Scientist: The target is a PqqD family protein from Chlorobiaceae, or possibly one domain of it: MSYQRSPDALHAEVNGSLILMNVESLAYFEFNDVAKRIWDLLSDGVLSEERIIAILVGEYDVEPERCQTAVATFLKQALEKGFLVKA

The starting nanobody, numbered sequentially along its chain, is: QVQLQESGGGLVQAGGSLRLSCAASGRTSDTFLMGWFRKAPGKEREFVAAIIIINGDEYYADSVKGRFAFSRDNAKNTVYLQMNSLKPEDTAVYYCVAVLLTRDSSGRYVASPYWGQGTQVTVSS

Colleague: Every structure and effect here comes from computational prediction, and none is measured.

Scientist: What does F32→E + A111→T do to the nanobody?

Colleague: It is predicted to bind far worse, with no reliable bound arrangement. F32 in CDR1 lies against the target's L10, A12, V14, I19 and M21, while A111 in CDR3 contacts target Y28. Putting a charge on that hydrophobic patch is probably costly, though threonine may contribute too.

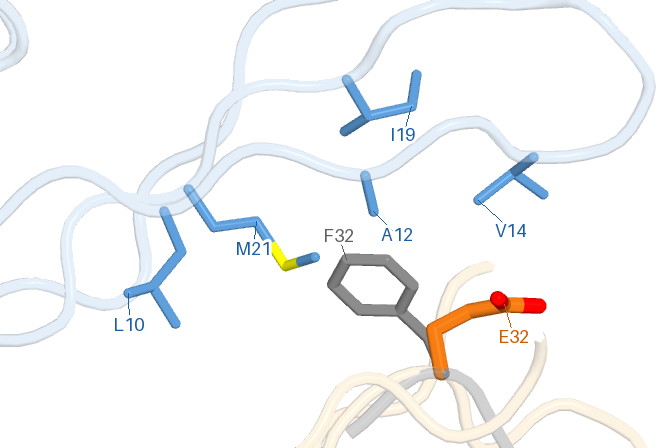
F32→E is shown by target L10, A12, V14, I19 and M21, with the old side chain gray, the new one orange and target residues blue. Dashes in these pictures mark polar contacts in a single prediction; the text counts only contacts that most of the models share.

Scientist: And F32→I + L33→I, both in CDR1?

Colleague: That pair is expected to hurt badly, and the model cannot place the nanobody with confidence. Both positions stay hydrophobic, so shape may matter: isoleucine lacks F32's broad ring and branches closer to the backbone than L33, which rests on target L10.

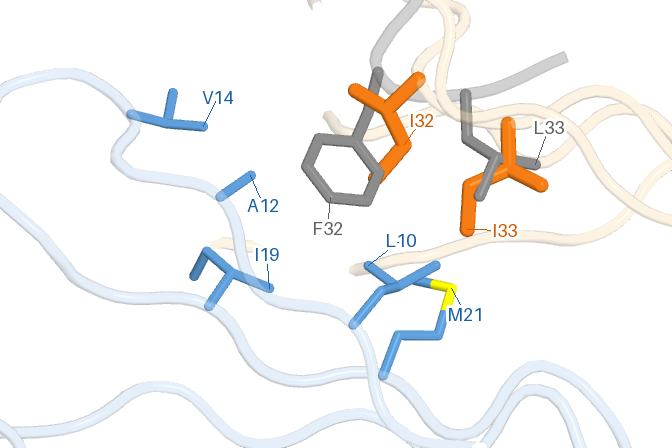
F32→I + L33→I is shown with target L10, A12, V14, I19 and M21.

Scientist: How about L33→K + Y59→L?

Colleague: Binding is predicted to weaken greatly, again without a dependable structure. L33 and CDR2's Y59 both meet target L10. Adding a charge and removing a ring could each spoil that nonpolar contact.

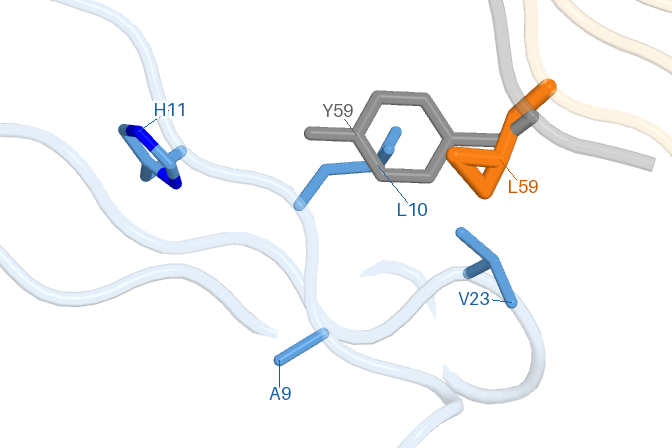
Y59→L is shown with target A9, L10, H11 and V23.

Scientist: What about V110→I in CDR3?

Colleague: It is predicted to be neutral. Either side chain only grazes target Y28, so the extra carbon seems to have little to work with.

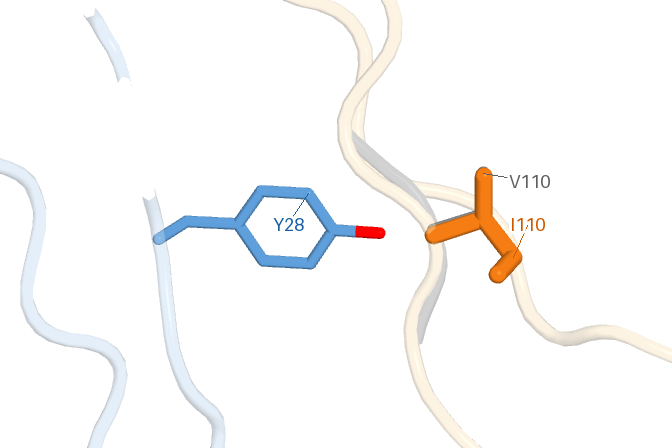
V110→I is shown beside target Y28.

Scientist: And L101→P, in the same loop?

Colleague: This is predicted to destabilize the complex severely, leaving its geometry uncertain. L101 covers target V14 and I19. Proline has less reach and restricts the backbone, so it may distort CDR3 as well.

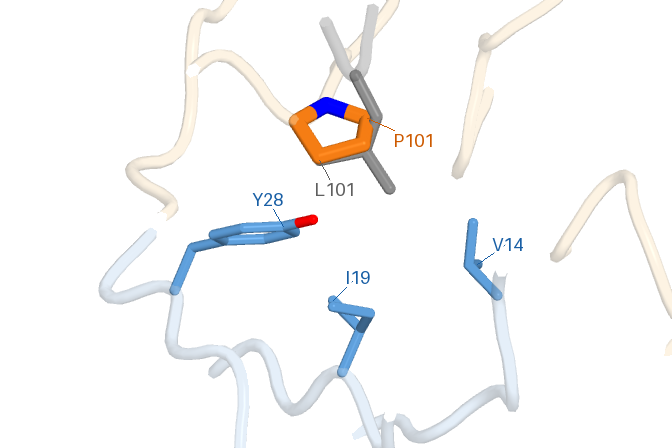
L101→P is shown with target V14, I19 and Y28.

Scientist: What happens with V97→L + A111→M in CDR3?

Colleague: The design is predicted to bind better and becomes the baseline. M111 keeps alanine's packing and backbone hydrogen bond with target Y28, and its long, flexible side chain also reaches target M21. L97 brushes target L26, where valine has no consistent contact. Nearby packing shifts too: the binder's F32 and L101 leave target I19, while its L33 gains target M21. The added reach plausibly helps, but neither mutation is tested alone.

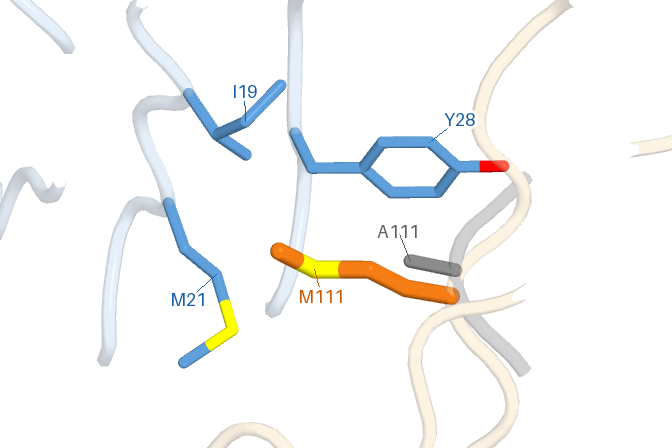
A111→M is shown with target I19, M21 and Y28.

Scientist: On that baseline, what does P113→S do?

Colleague: Predicted binding is about the same, so proline stays. In this model P113, in CDR3, makes no lasting target contact, and serine just skims target L26. The binder's W115 picks up L26 as well, without evident benefit.

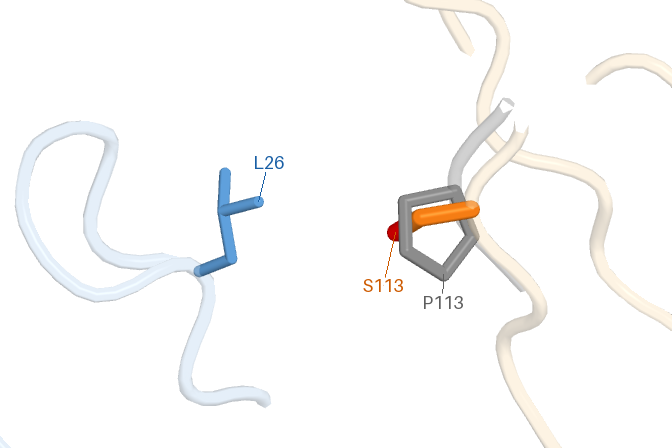
P113→S is shown beside target L26.

Scientist: And V110→F + M111→V?

Colleague: Together they are predicted to be deleterious. Even a ring at 110 hardly meets target Y28. V111 still contacts target M21 and Y28, but the backbone hydrogen bond to Y28 disappears. Valine's branching may disturb that backbone pairing, though phenylalanine could share the blame.

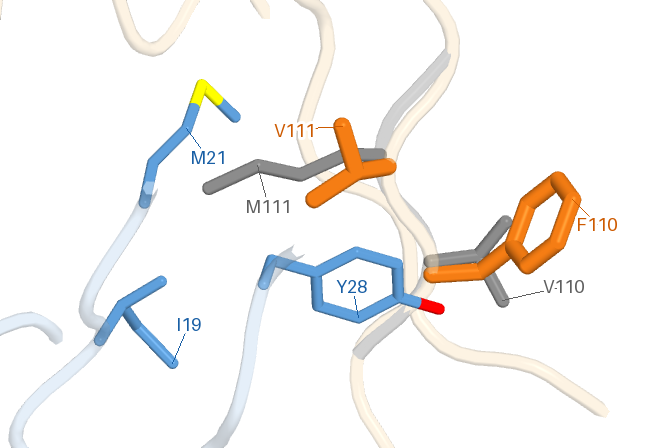
V110→F + M111→V is shown with target I19, M21 and Y28.

Scientist: How does N55→D + L97→S fare?

Colleague: It is expected to hurt. Position 55 in CDR2 stays at the fringe of target A12, while small, polar S97 loses leucine's light contact with target L26. The binder's L33, F37 and I52 also lose their hold on target M21, V23 and A12, respectively, suggesting a looser fit overall.

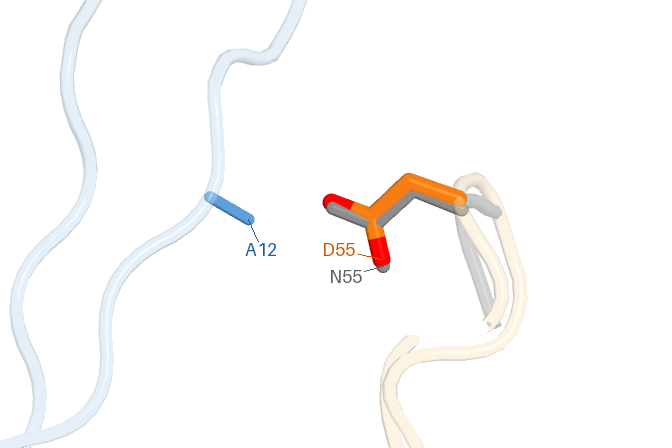
N55→D is shown beside target A12.

Scientist: What about Y109→F + M111→A?

Colleague: That combination is predicted to weaken binding. F109 in CDR3 keeps tyrosine's packing on target V14, I19 and E30, but lacks the hydroxyl and loses the hydrogen bond to V14's backbone, forming a backbone bond to E30 instead. A111 holds target Y28 but falls short of M21. Either loss could matter.

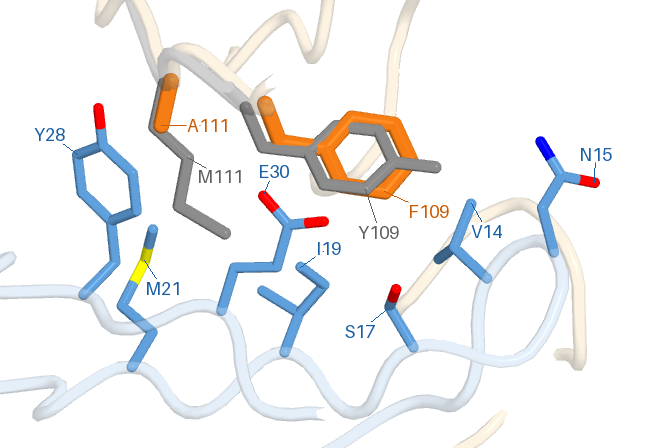
Y109→F + M111→A is shown with target V14, N15, S17, I19, M21, Y28 and E30.

Scientist: And L101→M + S106→N, both in CDR3?

Colleague: They are predicted to stabilize the complex, and both join the baseline. M101 sits on target V14 just as leucine does, and neither residue at 106 engages the target consistently. The binder's L97 settles onto target L26, but other contacts drop away, including binder F32's with target V14. The contacts don't clearly explain the gain.

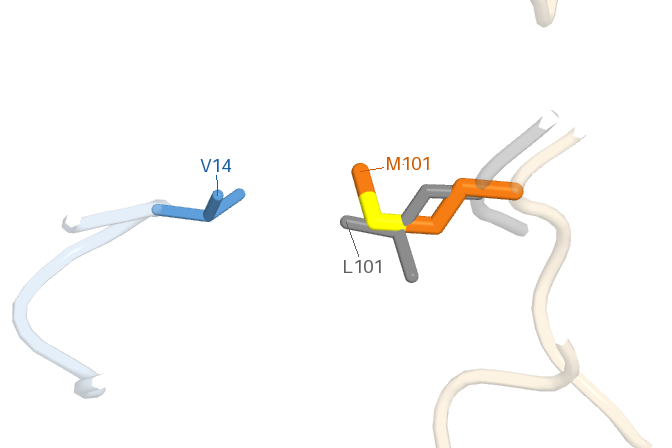
L101→M is shown beside target V14.

Scientist: What does P113→M do now?

Colleague: No real change in binding is predicted, and the baseline stands. Proline now lies against target L26, and methionine simply takes over that contact.

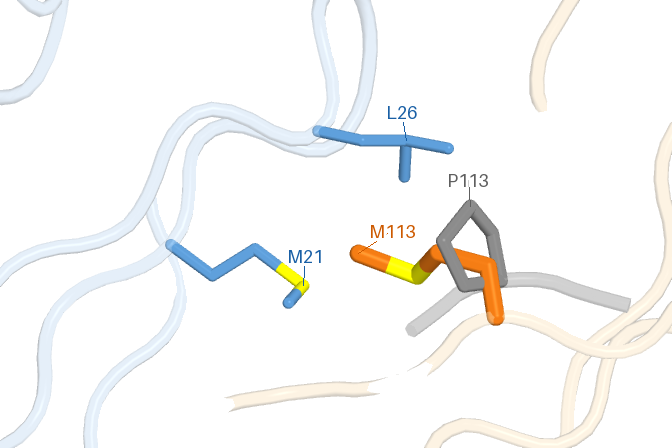
P113→M is shown with target M21 and L26.

Scientist: And M111→A + P113→A?

Colleague: This design is predicted to bind much worse. A111 retains target Y28 but gives up M21, and A113 hardly reaches target L26. The binder's I52 and M101 also come off target A12 and V14, although its F32 gains packing. Shortening both side chains probably leaves the hydrophobic surface around M21 and L26 poorly covered.

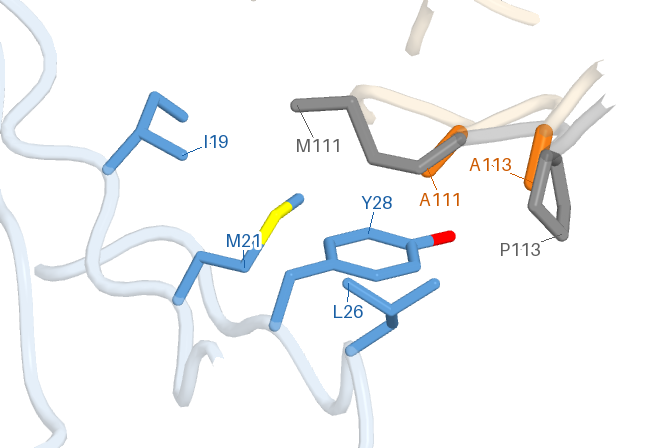
M111→A + P113→A is shown with target I19, M21, L26 and Y28.

Scientist: What is the effect of Y109→W?

Colleague: It is predicted to be strongly deleterious. Tryptophan still lies against target V14, I19 and E30, trading tyrosine's hydrogen bond with target N15 for a backbone bond to Y28. With the packing partners unchanged, the size of the drop is hard to explain, though the larger ring may fit awkwardly.

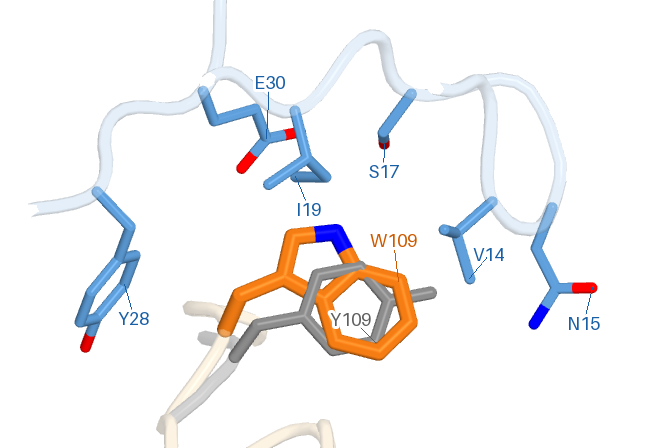
Y109→W is shown with target V14, N15, S17, I19, Y28 and E30.

Scientist: How about L33→V + L97→K?

Colleague: A large loss of binding is predicted, with no trustworthy model of the complex. The two leucines rest on target L10 and L26, respectively. Valine shortens the first, and lysine brings a charge to the second's nonpolar surroundings; their effects can't be separated.

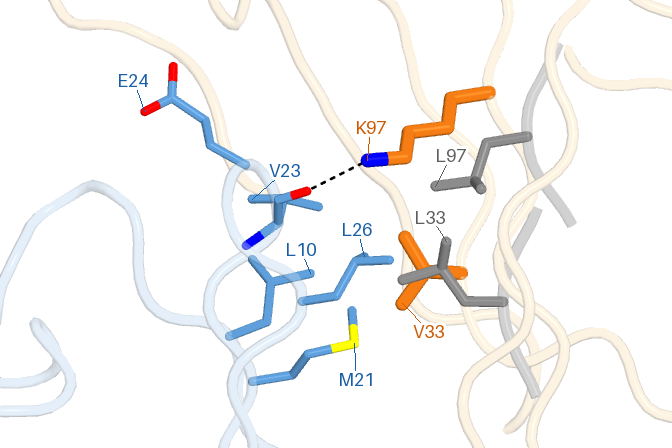
L33→V + L97→K is shown with target L10, M21, V23, E24 and L26.

Scientist: And Y109→V?

Colleague: It is predicted to strengthen binding and is carried forward. Valine gives up target V14 and the hydrogen bond to N15, keeps I19 and E30, and adds Y28. The binder's R103 now forms a salt bridge with target E30, and its F32 regains target I19. The smaller side chain may make room for these contacts, and the N15 bond is evidently dispensable.

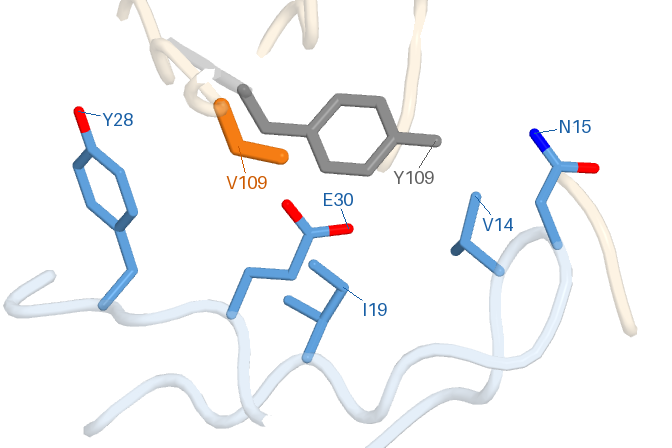
Y109→V is shown with target V14, N15, I19, Y28 and E30.

Scientist: Which design comes out best overall?

Colleague: The one carrying V97→L + L101→M + S106→N + Y109→V + A111→M, all in CDR3. It is predicted to bind far better than the start, with a confidently modelled interface. Its sequence is: QVQLQESGGGLVQAGGSLRLSCAASGRTSDTFLMGWFRKAPGKEREFVAAIIIINGDEYYADSVKGRFAFSRDNAKNTVYLQMNSLKPEDTAVYYCLAVLMTRDSNGRVVMSPYWGQGTQVTVSS

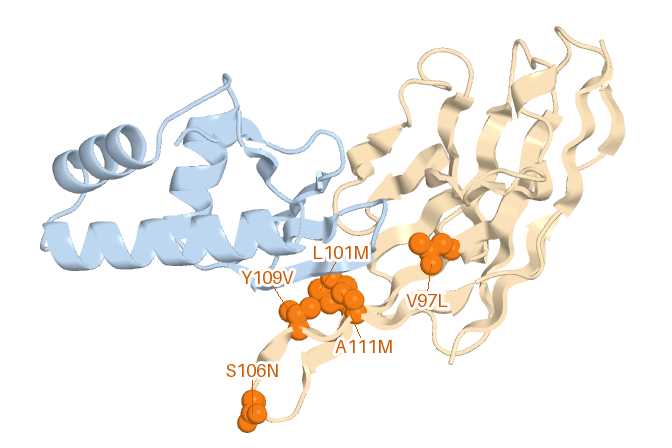
The final complex is shown with the target pale blue, the binder pale orange and side chains that differ from the start as orange spheres.

Scientist: So what does this target want from a binder?

Colleague: The predictions favor nonpolar coverage of its exposed strands. In the binder, that means aromatic F32 on target A12 and I19, L33 and Y59 on L10, and I52 on A12, with Y59 also hydrogen-bonding to the backbone of target H11. Framework residues F37 and F47 cover the target's loop residue V23.

In CDR3, they favor leucine at 97 against target L26, methionine at 101 against V14, and a long, flexible methionine at 111 that reaches M21 while keeping the backbone bond to Y28. These preferences come from paired mutations, so individual credit is uncertain. Position 109 does best with compact valine, alongside a salt bridge from binder R103 to target E30. Positions 110 and 113 tolerate the single substitutions tried, without gain.

The predictions argue against proline at 101 and tryptophan at 109. Less directly, they also disfavor charges at 32, 33 or 97, isoleucine or valine in place of F32 and L33, and a return to a short side chain at 111.